# Designing a minibinder for an archaeal helix-turn-helix protein

Our target was a helix-turn-helix type 11 domain-containing protein from Archaea.

Target sequence: MIITMFYNMNNHDKKIIEFVKSKKVVTSSEVAKYLKISWNTADKYLLELAFEGKLERIKKEKVNLWVMK

Starting binder: SKEELVKKLIKLVEKFAKKFLKRFLKIVKEDKENDKILIKLFLSNLKRRLKQIIKIVKKMIDDEELIKQFADALERMFERRRKYLYKFLEKQNQ

This is the structural model for those sequences.
Amino acid sequence: MIITMFYNMNNHDKKIIEFVKSKKVVTSSEVAKYLKISWNTADKYLLELAFEGKLERIKKEKVNLWVMK
Amino acid sequence: SKEELVKKLIKLVEKFAKKFLKRFLKIVKEDKENDKILIKLFLSNLKRRLKQIIKIVKKMIDDEELIKQFADALERMFERRRKYLYKFLEKQNQ
């Protein structure tokens, strides 16, 4: 109960987490294509999941990689 | 007691808020050119989550004074992070 106070997820968050679990490592572009949304929107969703501790961002020179935390 | 429950909940929220800030600082330090956008996003996300937590606690506790104490504590947590992050922006622009 208490933990769920911080981890309530919407539908697109659930899809992103499922996608990352399946692929192990994804880019913002891959998430954007998967959800059929803009790169900016996908990157925003991924950043918010990282703030919440559900994903980790690995920043490379030309791309952000996202993995399960 | 309800009073001790509220104290425990405040401590738990503070623990999560500290973790939120720690994760954010790692991200923004890697991406300093986007610091203003990232700080706005983080604060919006944190505020939204704190509001959700207050709604949940209101369902658990019927004591209005305890709910007010809880909400005030969370507002102070938010404002401390907001003030800290705007000082972070101020240093970046110098």

Every structure and shift in binding here was predicted computationally, and none was confirmed by measurement.

## Around the target's Phe6 and Phe51

Trial 1 combined F16M, F24N, D31W and R49F. The binder's Phe16 had touched target Phe6 and Tyr7, and its Phe24 target Phe51. Its Asp31 had paired with target Arg57 and Lys59, and its Arg49 with target Glu52. Modelled with the target, the variant seemed a far weaker binder. No reliable pose emerged, so the cause stayed unclear.

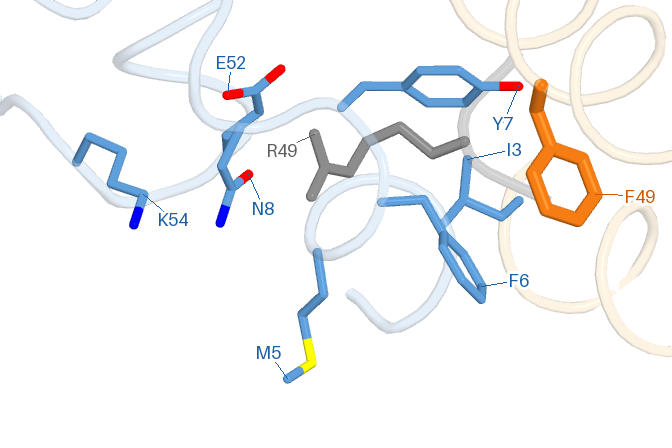
R49F near target Phe6 and Glu52, with the old side chain gray, the new one orange and target residues blue. Throughout, dashed lines are the polar contacts of just the one model drawn; only those that persist from model to model count as bonds in the text.

Trial 2 paired L5F, at a position without steady contact, with F16K, facing target Phe6 and Tyr7. Compared with the incumbent, still the starting design, it produced roughly equivalent predicted binding. The new Phe5 reached target Ile2, and the lysine kept both aromatic neighbours, perhaps through its long hydrocarbon stem.

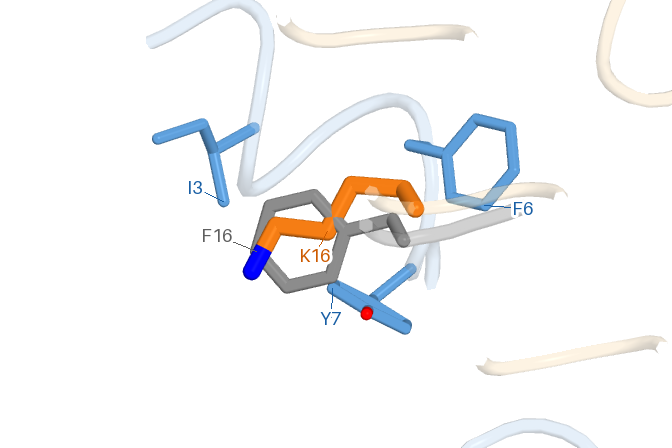
F16K beside target Phe6 and Tyr7.

Trial 3 brought L12M, D31Y, L41Y and I53V. On the target, the old residues had met, respectively, Ile2; Arg57 and Lys59; Lys44, Leu47, Glu48 and Phe51; and Met5 and Phe6. The computed verdict was detrimental. Binder Tyr41 retained only target Lys44, and position 31 lost its salt bridges, although binder Glu33 took them up. Either tyrosine might have been responsible.

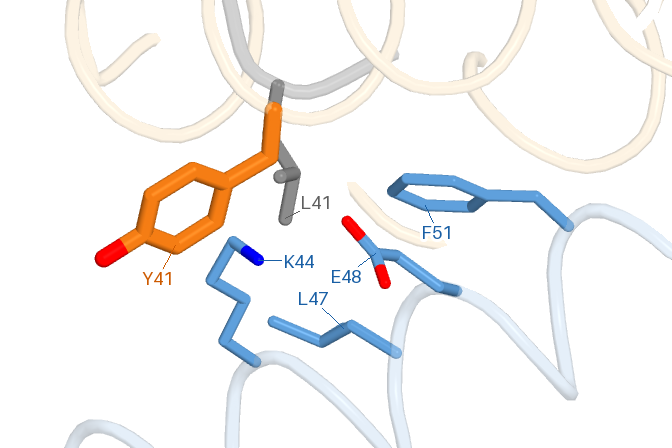
L41Y among target Lys44, Leu47, Glu48 and Phe51.

Trial 4 made F24V and D31W, replacing a ring against target Phe51 and the acid facing target Arg57 and Lys59. This variant was predicted to be a much weaker binder than the incumbent. It could not be placed with confidence; lost aromatic packing and lost charge pairing were both plausible causes.

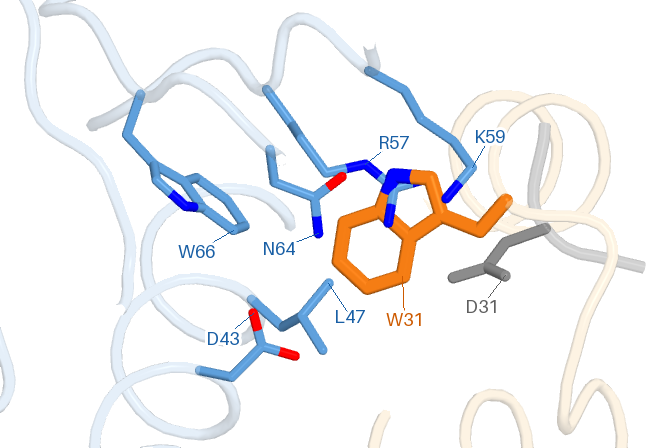
D31W laid onto the earlier design's pose, near target Arg57 and Lys59.

## The target's Glu48, Glu52 and their surroundings

Trial 5 combined L12D, N45Q, R48K and I53V. Binder Asn45 had hydrogen-bonded to target Glu52, and binder Arg48 had paired with target Glu48; the other two had touched target Ile2, Met5 and Phe6. The predicted outcome was essentially no change in affinity. The glutamine kept the hydrogen bond while the lysine lost steady contact, suggesting that this salt bridge was dispensable.

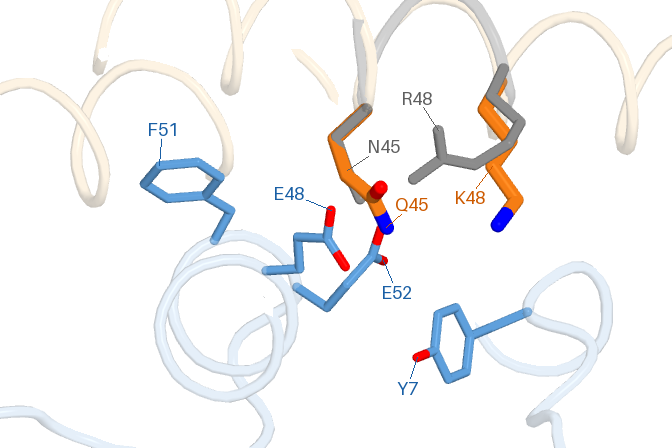
N45Q and R48K near target Glu48 and Glu52.

Trial 6 joined F24V, against target Phe51, with R49Y. That arginine had held target Phe6 by side chain and backbone while pairing with target Glu52. In the modelled complex, the variant appeared far weaker. The valine still touched target Phe51, but the tyrosine offered only a hydrogen bond to target Glu52, and the binder's first helix lost packing on target Phe6. Tyrosine probably could not cover arginine's several jobs.

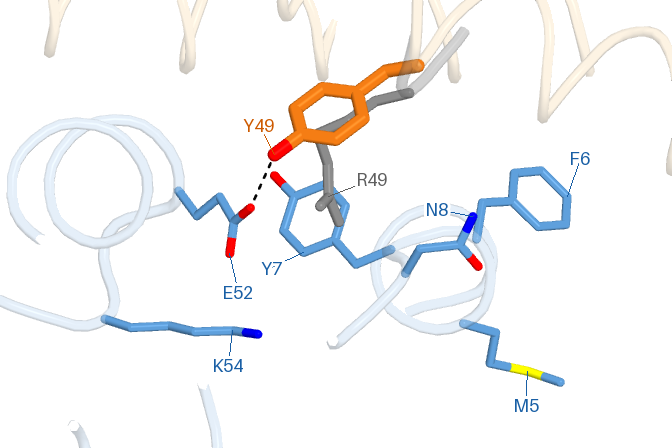
R49Y near target Phe6 and Glu52.

Trial 7 made L12V, F16L, R23K and R48T. Binder Arg23 had hydrogen-bonded to the backbone of target Phe51, while the others had met target Ile2, Phe6, Tyr7 and Glu48. Against the incumbent, these changes produced much looser predicted binding. There was no trustworthy pose to explain why.

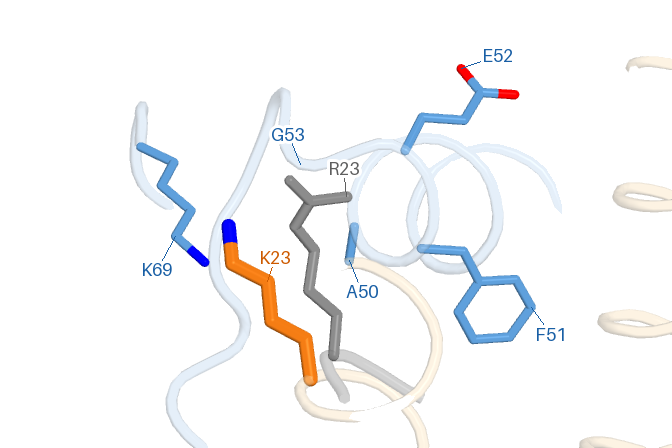
R23K laid onto the earlier design's pose, near target Phe51 and Lys69.

Trial 8 paired K26N, at a position with no stable partner, with R48E, reversing the charge opposite target Glu48. The computed verdict was inconsequential. The new glutamate lay against target Met9, again suggesting that the old salt bridge contributed little.

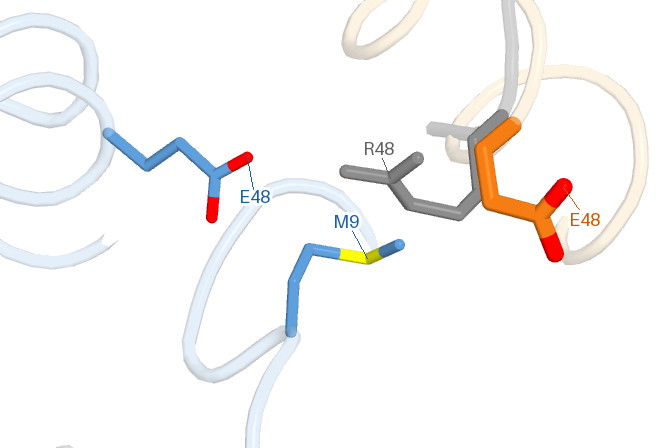
R48E with target Met9 and Glu48.

Trial 9 combined L12V, E30Q, F42W and R49K. Their target partners had been, in order, Ile2, Arg57, Phe51, and Phe6 with Glu52. The variant was a weaker predicted binder than the incumbent. The lysine preserved arginine's main interactions, but target Arg57 lost its salt bridge to binder position 30 and its backbone hydrogen bond with binder Ile27. That loosening may have contributed.

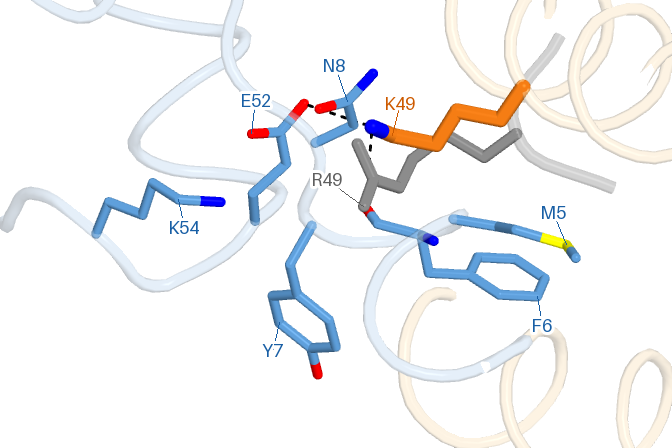
R49K near target Phe6 and Glu52.

## Where the binder's two helices meet the target

Trial 10 made V13G and L41I. The valine had touched target Phe6, and the leucine target Lys44, Leu47, Glu48 and Phe51. The predicted outcome was a gain of affinity, and both changes entered the incumbent. The isoleucine kept only target Lys44, while binder Leu12 shifted onto target Phe6 and binder Phe20 onto target Phe51. Perhaps the helices settled differently; the changed residues' own contacts did not explain the gain.

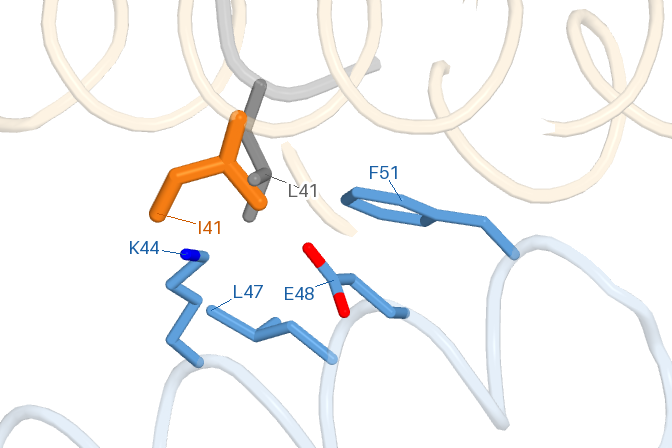
L41I among target Lys44, Leu47, Glu48 and Phe51.

Trial 11 tried L5W and E30G. The leucine had grazed target Ile2, and the glutamate had paired with target Arg57 and touched target Lys59. Modelled in complex, the variant looked a far weaker binder. No dependable pose emerged. Glycine might have frayed the helix end, or tryptophan might have crowded the interface.

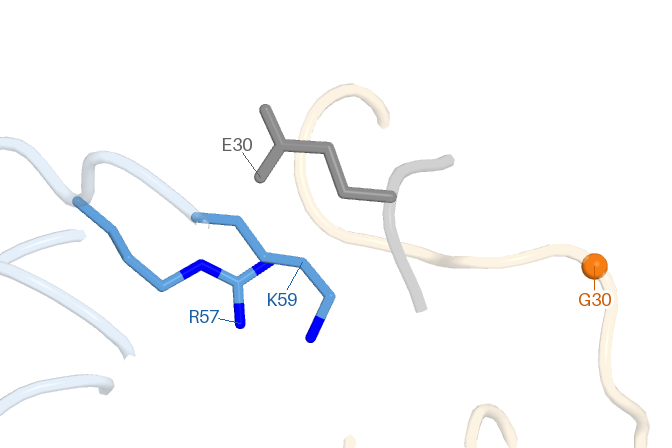
E30G laid onto the earlier design's pose, beside target Arg57 and Lys59.

Trial 12 combined F16K, F20M, R23N and N45K. The two rings had covered target Phe6, Phe51 and Glu52, the arginine had sat near the likewise positive target Lys69, and the asparagine had hydrogen-bonded to target Glu52. Compared with the incumbent, the set produced tighter predicted binding, and all four were carried forward.

Both lysines now paired with target Glu52. Binder Asn23 kept the bond to the backbone of target Phe51 and added one to target Lys69. Better charge matching was a likely reason, though no single change could claim the credit.

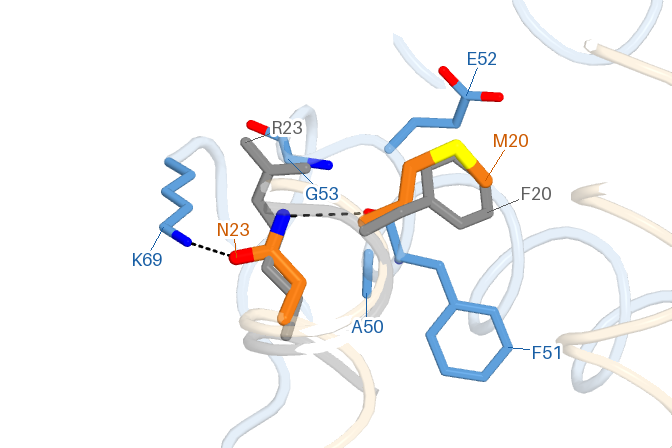
R23N and F20M near target Phe51, Glu52 and Lys69.

Trial 13 made I27L, L38F, K45P and M60E. The first two positions had shared target Leu47, the lysine had paired with target Glu52, and the methionine had touched target Met5. The computed verdict was strongly detrimental. That salt bridge and the methionine's contact vanished, as did the backbone hydrogen bond with target Arg57. Proline, lacking an amide hydrogen, may also have disturbed the binder's second helix.

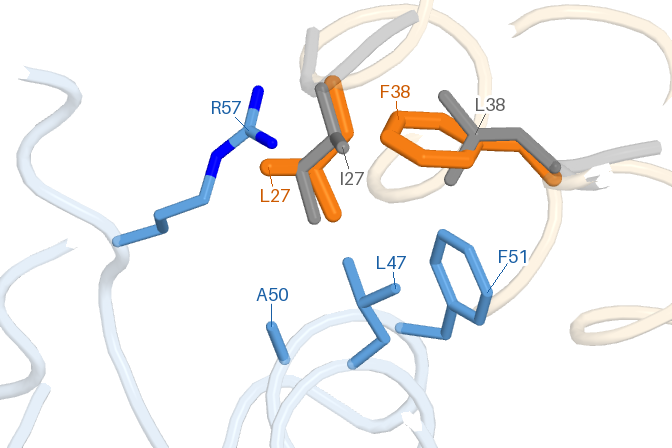
I27L and L38F near target Leu47, Phe51 and Arg57.

## The target's N-terminal helix

Trial 14 paired K16Y, replacing a salt-bridge partner of target Glu52, with S44N, at a position without lasting contact. The variant was predicted to be a stronger binder than the incumbent, and both changes stayed. The tyrosine rested against target Phe6 and Tyr7 and hydrogen-bonded to target Glu52, plausibly suiting a site both aromatic and polar. The asparagine found no steady partner, although its effect was not tested separately.

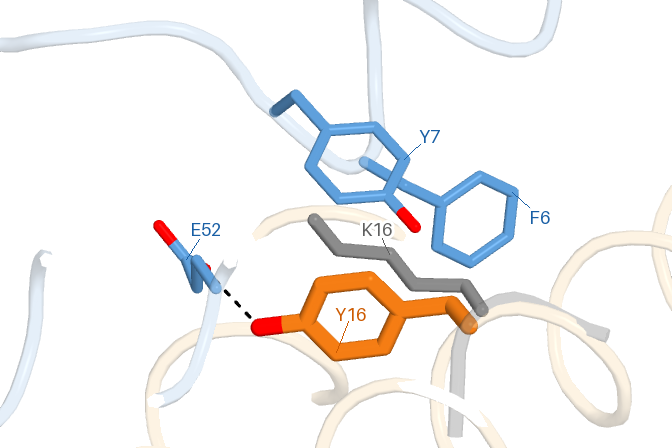
K16Y with target Phe6, Tyr7 and Glu52.

Trial 15 brought L9E, M20F, R49Y and I56L. The arginine had engaged target Phe6, Tyr7, Asn8 and Glu52; the others had touched target Ile2, Phe51, Glu52 and Met5. The predicted outcome was a large loss of affinity. Despite new hydrogen bonds to the target's backbone, position 49 lost its salt bridge, and binder Tyr16 left target Phe6 and Tyr7. Losing the arginine may have helped unseat this target helix.

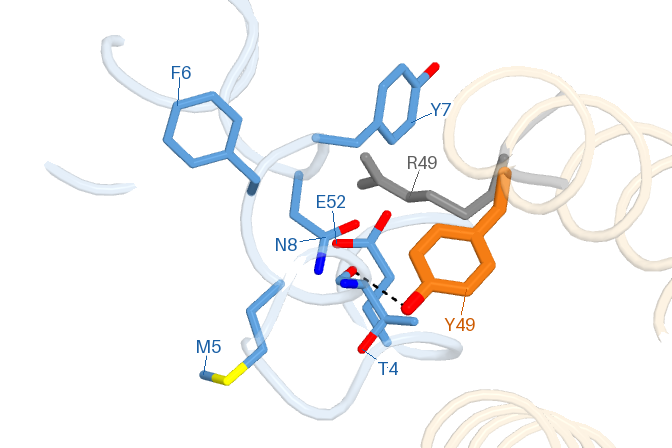
R49Y near target Thr4, Phe6, Tyr7 and Glu52.

Trial 16 made L9M and L12M. Both leucines had touched target Ile2, the second also reaching target Ile3 and Phe6. Modelled with the target, the variant seemed no different as a binder, so the incumbent stayed. Binder Met12 kept its partners and binder Met9 moved to target Met5, apparently exchanging one hydrophobic fit for another.

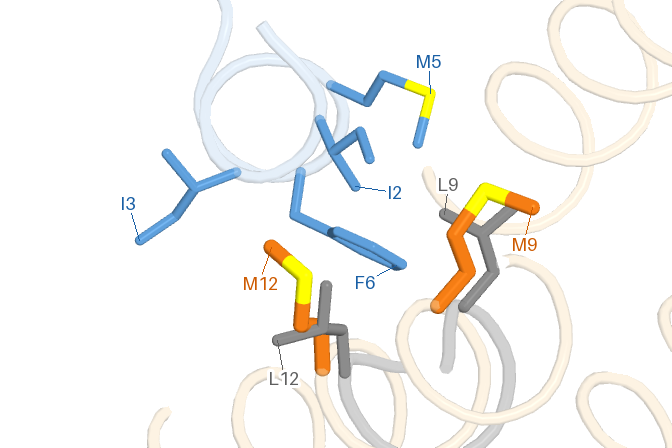
L12M and L9M beside target Ile2, Ile3, Met5 and Phe6.

## The interface as a whole

The best design came from trial 14. It carried V13G, F16Y, F20M, R23N, L41I, S44N and N45K, and was predicted to bind far better than the start.

Its sequence: SKEELVKKLIKLGEKYAKKMLKNFLKIVKEDKENDKILIKIFLNKLKRRLKQIIKIVKKMIDDEELIKQFADALERMFERRRKYLYKFLEKQNQ

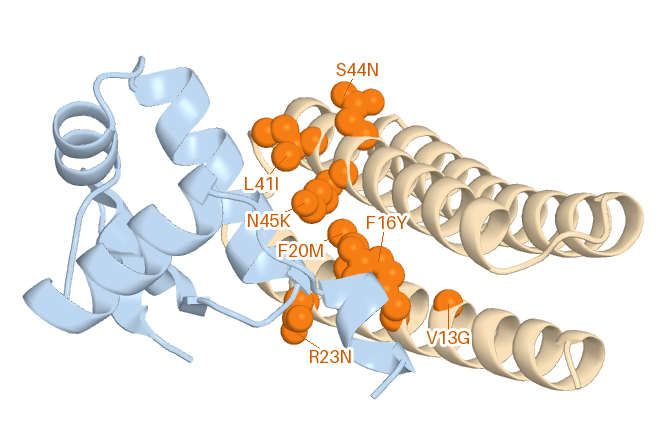
The whole final complex, with the target pale blue, the binder pale orange and side chains differing from the start as orange spheres.

So what did this target want? The predictions favored hydrophobic cover on two patches: binder Leu9, Leu12, Ile53 and Ile56 along the target's N-terminal helix, and binder Met20, Phe24, Ile27, Leu38, Ile41 and Phe42 around target Leu47 and Phe51. They also favored matched polar partners: binder Tyr16 and Arg49 linking target Phe6 and Tyr7 with Glu52, a neutral hydrogen-bonding residue at binder position 23 beside target Lys69, and binder acids facing target Arg57 and Lys59. The salt bridge from binder Arg48 appeared optional.

The predictions disfavored variants that shrank the binder's Phe24, replaced its Arg49 or Glu30, put an aromatic ring in place of its Asp31, or introduced proline into its second helix. Those changes always came with others, so each warning remained an inference.